The target is a bacterial DUF1653 domain-containing protein.

Target sequence: MAYMHKNSKGESYYLHGRMVTLRGGLKLKIFYFARKPKGKDEIEAIPDGYKVVENKRTGLPMLKKAK

Starting nanobody, numbered sequentially along the chain: QVQLVESGGGLVQAGGSLRLSCAASGRTFNTNIMGWFRQAQGKEREFVATIDFLLDKIYYTNSVKGRFTISRDDATNTVYLQMNSLKPEDTAIYYCAALRFLVNTEDGDLRIIEYWGQGTQVTVSS

Structure prediction before any mutation:
Amino acid sequence: MAYMHKNSKGESYYLHGRMVTLRGGLKLKIFYFARKPKGKDEIEAIPDGYKVVENKRTGLPMLKKAK
Amino acid sequence: QVQLVESGGGLVQAGGSLRLSCAASGRTFNTNIMGWFRQAQGKEREFVATIDFLLDKIYYTNSVKGRFTISRDDATNTVYLQMNSLKPEDTAIYYCAALRFLVNTEDGDLRIIEYWGQGTQVTVSS
Repeated sequence: MAYMHKNSKGESYYLHGRMVTLRGGLKLKIFYFARKPKGKDEIEAIPDGYKVVENKRTGLPMLKKAK
Repeated sequence: QVQLVESGGGLVQAGGSLRLSCAASGRTFNTNIMGWFRQAQGKEREFVATIDFLLDKIYYTNSVKGRFTISRDDATNTVYLQMNSLKPEDTAIYYCAALRFLVNTEDGDLRIIEYWGQGTQVTVSS
């Protein structure tokens, strides 16, 4: 079950993460929010040490390192 | 939309040091990862070091750990690569890169847009 964040506009977003491989062998985990859970790549809780922030103009949530 | 300008390359003896700079301009507010890649003659471009500004994470390829340090200056939107204890194997064209992740929030599609600088040559003589 994906972690749900309701933004300041009342819109629900669901946390996802996936591993991507960039050229040159860089592997990293990308976190993103989508309006619907995709059934895969869903993350059930905010990872330790992170918080949700919102883009002030669009309300789009993102993960950011907590202090 | 993002322009990247590298500087600081050159010729140095093994064991020496160089500091690369990458100044970013344009629509940089949409990028959260910047870093360095390198390409030696006859080889594919490989990642060297990256920094994620939101997650506060730094990544290094194994061959440079302990010798190279990536850092940034938010005031000037500049990323640096301090290269110490240089080896002939570090000889390559070094490219600055910036990565923008685009998500379509309706279907969750994720796209990655890469911005590249022109490259700066680093040559380490034995």

Every structure and outcome described here comes from computational prediction, and none has been measured.

## Step 1: G108H

The CDR3 mutation G108H is predicted to bind more tightly than the starting design and becomes the incumbent. Glycine only grazes target Y32, A34 and K38. Histidine packs against all three and H16, and forms hydrogen bonds to Y32 and the K36 backbone, while binder T105 gains contact with target A34. A ring that is both flat and polar appears well suited to this largely vacant site.

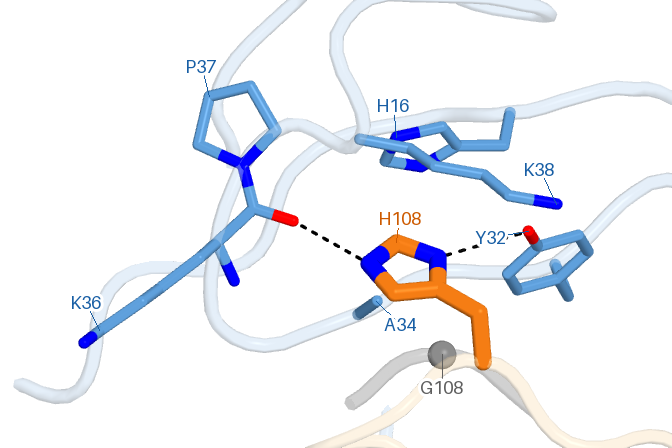
G108H, with the old side chain in gray, the new one in orange, and target H16, Y32, A34, K36, P37 and K38 in blue. These views use one predicted model apiece and draw its polar contacts as dashes; a bond that most other predictions lack is treated as absent in the text.

## Step 2: K57H

K57H, in CDR2, ranks level with the incumbent and is not kept. Histidine forms a hydrogen bond to target Y50, which lysine scarcely reaches. Binder Y59 and L99, however, lose contact with target L26 and L22, respectively, which may offset the new bond.

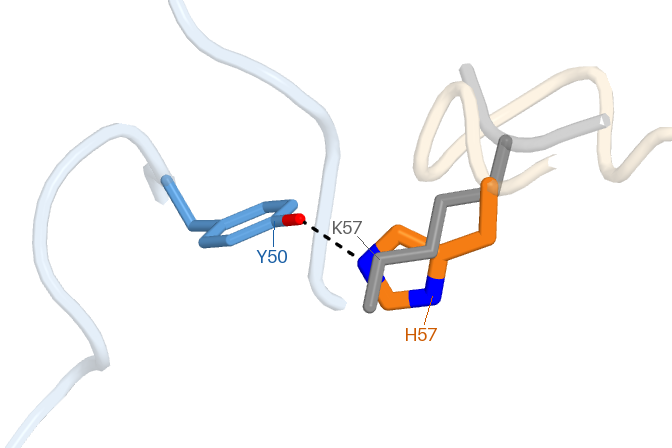
K57H beside target Y50.

## Step 3: L55F + L99D

The calculation strongly disfavors L55F + L99D, for which no reliable binding pose emerges. In the incumbent, L55 of CDR2 rests against target F31, Y50 and L63, and L99 of CDR3 against target L22. Phenylalanine may crowd the first site, and aspartate would bring a charge to the second, hydrophobic one. Either or both could be responsible.

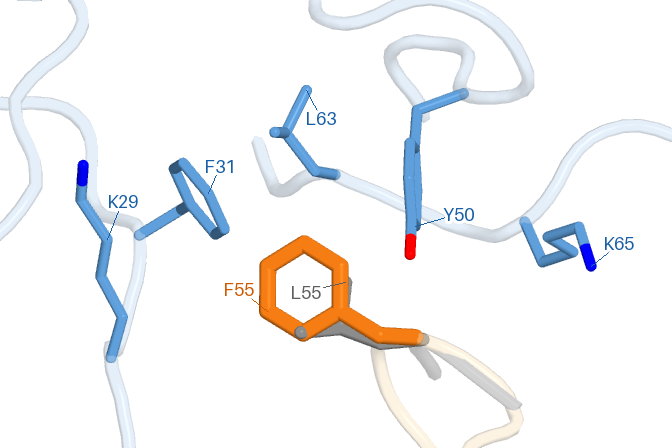
L55F, overlaid on the incumbent's pose, with target K29, F31, Y50, L63 and K65.

## Step 4: Y59H

With Y59H in CDR2, the score is essentially unchanged and the incumbent stands. Tyrosine touches target L26 and L28, whereas the smaller histidine keeps only L28. Binder L99 also loses target L22, yet neither loss carries an evident cost.

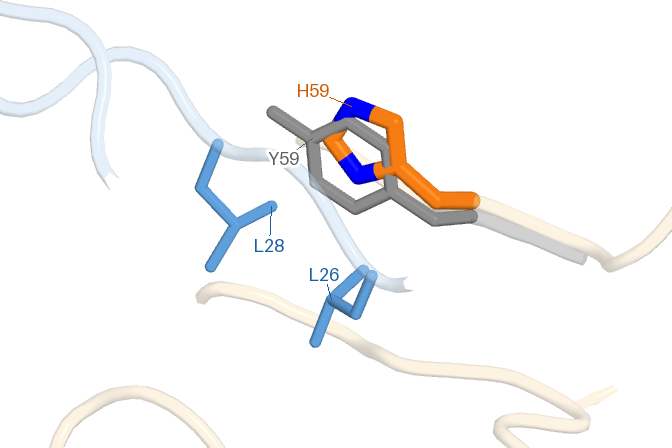
Y59H near target L26 and L28.

## Step 5: I112Y

I112Y, in CDR3, is inferior by the score and is discarded. Both residues pack against target L22, so the contacts do not explain the decline. A compact aliphatic side chain may simply fit better than a large ring with a polar tip.

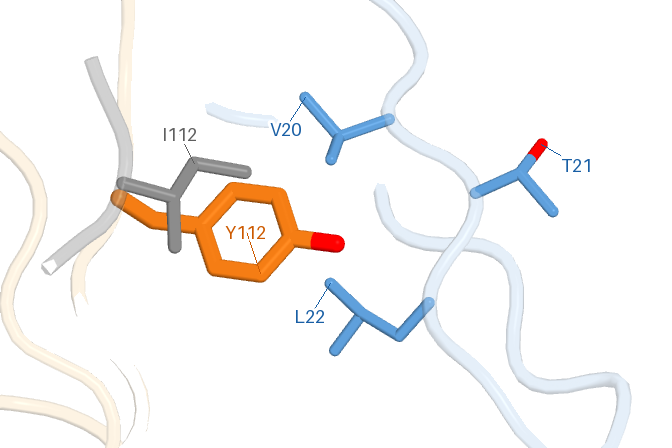
I112Y with target V20, T21 and L22.

## Step 6: L110A + I112L

The CDR3 pair L110A + I112L ranks lower than the incumbent. L110 lies against target R18 and I30, but alanine loses I30 and hardly meets R18. Leucine at 112 likewise retains only a glancing contact with target L22. Binder F101 picks up target V20, apparently too little to replace the packing lost across the two positions.

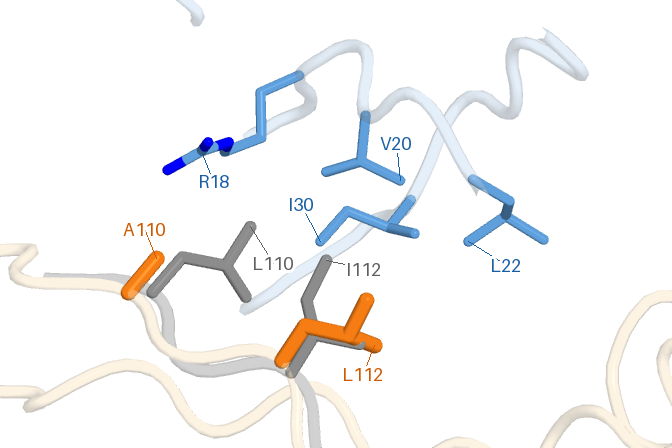
L110A + I112L with target R18, V20, L22 and I30.

## Step 7: L54N + E106G

L54N + E106G is predicted to bind more weakly and is set aside. Asparagine at CDR2 position 54 preserves the backbone hydrogen bond with target K65 but gives up leucine's packing on M62. Glycine at CDR3 position 106 loses glutamate's contact with target R35. Binder R45 also approaches the like-charged target R23. Lost packing is a plausible cause, though the two mutations cannot be separated.

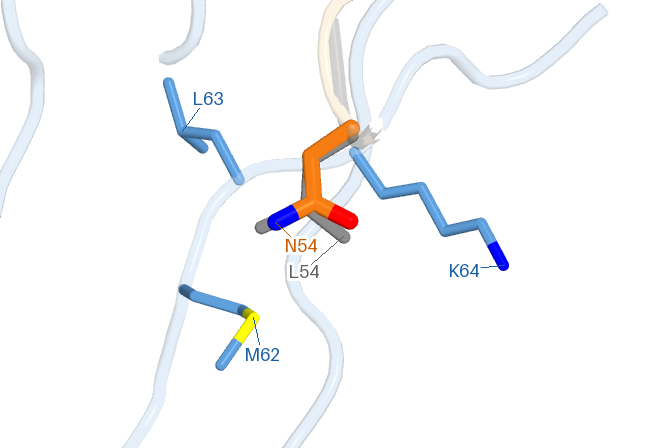
L54N with target M62, L63 and K64.

## Step 8: E106Y

The calculation is indifferent to E106Y, which is not retained. Tyrosine lies against target R35 as glutamate does, suggesting that this contact does not require a negative charge. Binder L99 again loses target L22, a contact that seems marginal.

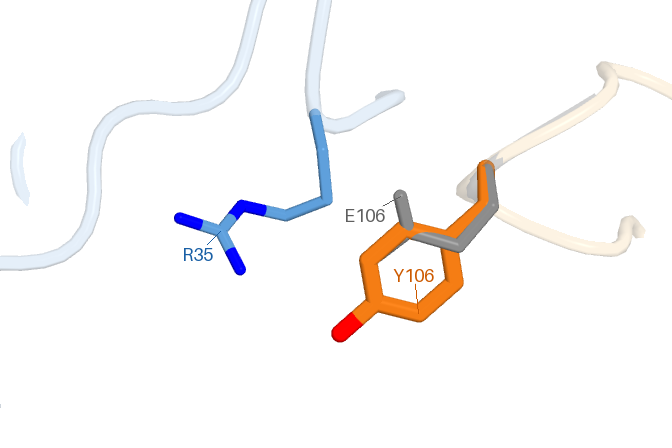
E106Y beside target R35.

## Step 9: Y59F

Y59F ranks alongside the incumbent, so tyrosine stays. Like histidine in step 4, phenylalanine keeps target L28 and loses L26, and binder L99 parts from target L22. The tyrosine hydroxyl appears dispensable, since three different rings serve about equally well.

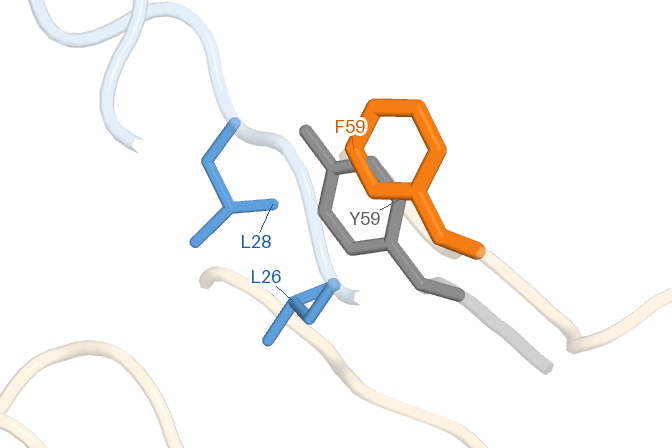
Y59F near target L26 and L28.

## Step 10: D52Q + L99F

D52Q + L99F is superior by the score, and both mutations enter the incumbent. Aspartate at CDR2 position 52 has no persistent target contact, whereas the longer, neutral glutamine forms a hydrogen bond to the backbone of target K29. Phenylalanine at 99 maintains packing on target L22, and binder F37 gains target G24. The new bond and the larger hydrophobic surface could each contribute, as neither mutation is tested alone.

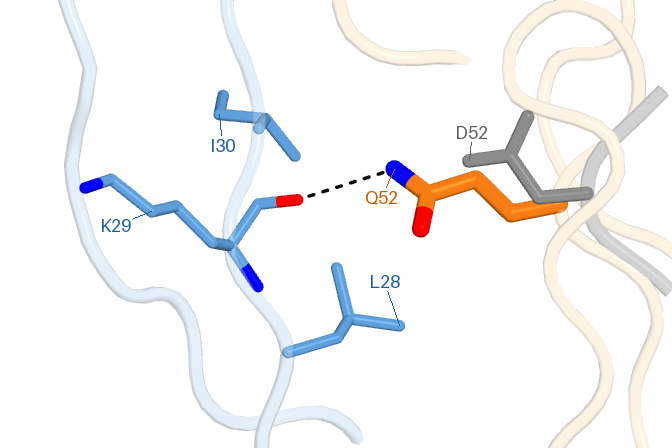
D52Q with target L28, K29 and I30.

## Step 11: T50P + V103D

T50P + V103D is computed to be unfavorable and is dropped. Proline at CDR2 position 50 still touches target L26, but CDR3 valine's packing on target Y32 gives way to faint aspartate contacts with Y32 and F33. Binder F37, L55 and F101 lose target R23, L63 and L28, respectively. Binder I33 and F47 gain target L22 and G25, and binder R45 nears target R23. These scattered changes suggest a shifted interface, whether from proline's rigidity or from a charge beside an aromatic surface.

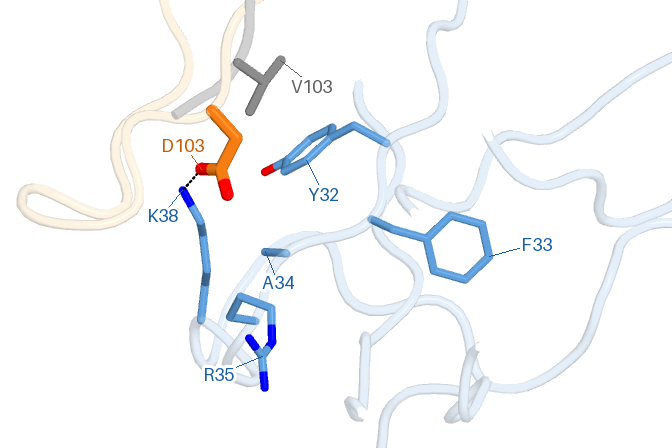
V103D with target Y32, F33, A34, R35 and K38.

## Step 12: D56E

D56E, in CDR2, makes no appreciable difference to the ranking and is not adopted. Both acidic side chains rest against target K65, and the extra length of glutamate brings no new interaction.

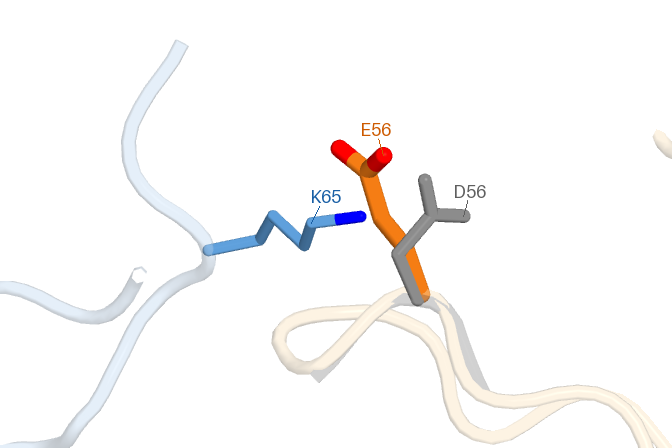
D56E beside target K65.

## Step 13: L54E + H108M

L54E + H108M is disfavored by the calculation, leaving the incumbent in place. Glutamate keeps target M62 and the backbone bond with K65, but loses K64. Methionine packs on the same four target residues as histidine, yet exchanges the hydrogen bonds to Y32 and K36 for one involving backbone with R18. Binder T105 also loses target A34. Filling the site at 108 may be insufficient without histidine's polar bonds, although the charge at 54 could also account for the decline.

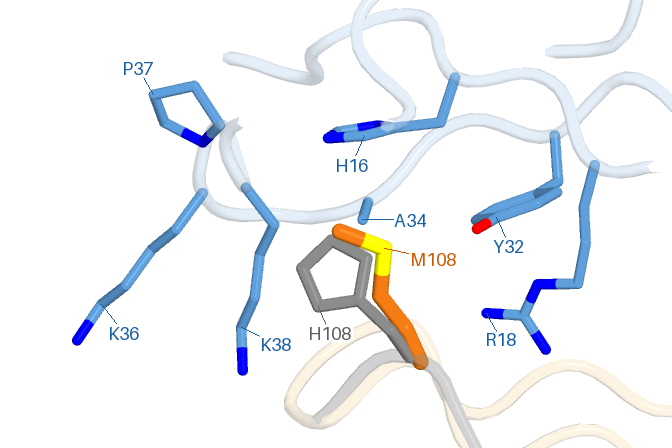
H108M with target H16, R18, Y32, A34, K36, P37 and K38.

## Step 14: E114Q

The CDR3 mutation E114Q scores about the same as the incumbent and is not carried forward. Glutamine loses the salt bridge to target R23 and finds no stable replacement, while binder R45 settles against R23 despite their like charges. The bridge seems to contribute little, perhaps because exposed ion pairs compete with water.

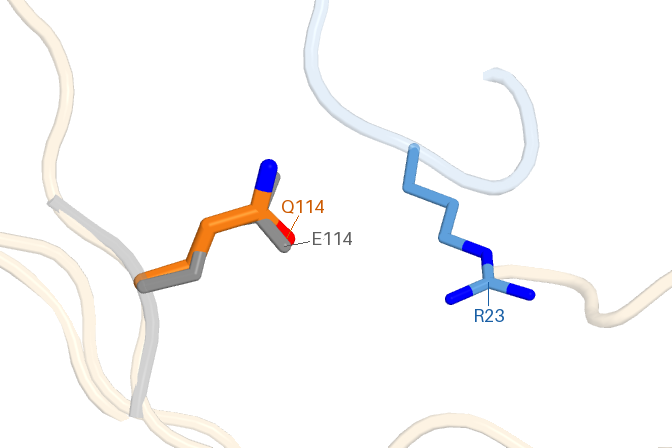
E114Q near target R23.

## Step 15: I33L

I33L, in CDR1, ranks higher and gives a new incumbent. Both isomers pack against target L28, but with leucine present, binder Q52 also contacts L28. Moving the side-chain branch away from the backbone may let these neighbors fit more closely around the target leucine.

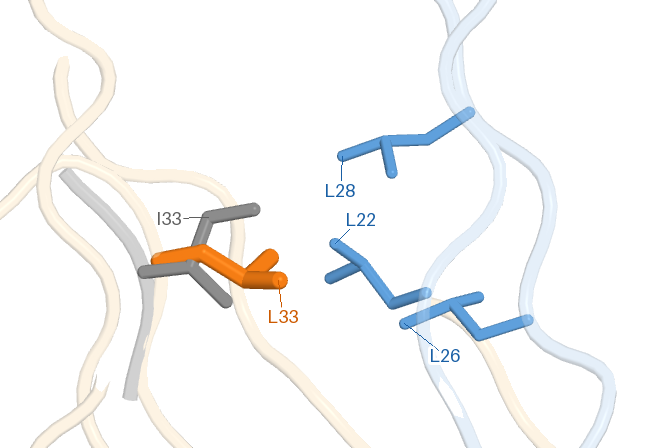
I33L with target L22, L26 and L28.

## Step 16: T105P + R111K

The CDR3 pair T105P + R111K is computed to be neutral and is not kept. Proline preserves the backbone hydrogen bond with target R35 while trading Y13 and A34 for L60. Neither arginine nor lysine at 111 engages the target consistently. Binder E106 gains a salt bridge to target R35, without net benefit.

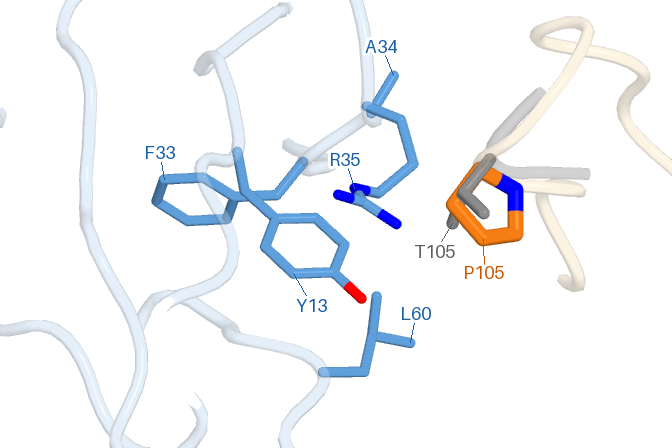
T105P with target Y13, F33, A34, R35 and L60.

## The final design and the target's preferences

The best design overall is that of step 15, carrying I33L + D52Q + L99F + G108H. It ranks far higher than the start, and its interface is predicted with confidence.

Final sequence: QVQLVESGGGLVQAGGSLRLSCAASGRTFNTNLMGWFRQAQGKEREFVATIQFLLDKIYYTNSVKGRFTISRDDATNTVYLQMNSLKPEDTAIYYCAAFRFLVNTEDHDLRIIEYWGQGTQVTVSS

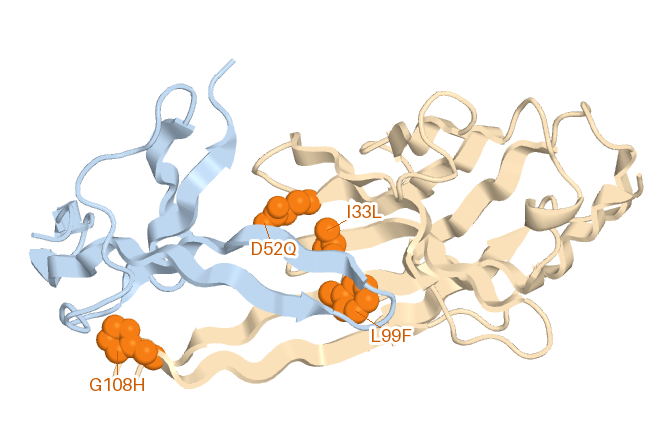
The final complex, with the target in pale blue, the binder in pale orange, and side chains that differ from the start as orange spheres.

The predictions favor hydrophobic coverage of the target's strands, supported by well-placed hydrogen bonds. Binder L33, Y59, F99, F101, L110 and I112 cover the surface formed by target L22, L26, L28 and I30, with leucine preferred to isoleucine at 33 and isoleucine to tyrosine at 112. Binder L54 and L55 cover a second patch around target F31, Y50, M62 and L63, and V103 meets target Y32. Among polar residues, the clearest gain is histidine at 108, which both packs and hydrogen bonds beside target Y32 and K36. Glutamine at 52, reaching the target K29 backbone, is favored together with F99. Binder F47, L54 and T105 add backbone bonds to target G24, K65 and R35.

The calculation tolerates the alternatives tried at binder positions 56, 57, 59, 105, 111 and 114, as well as tyrosine at 106, and it shows little dependence on salt bridges. It argues against placing polar or acidic residues at hydrophobic positions 54, 99 and 103, or trimming side chains that pack, as at 106 and 110, although these cautions all rest on paired mutations.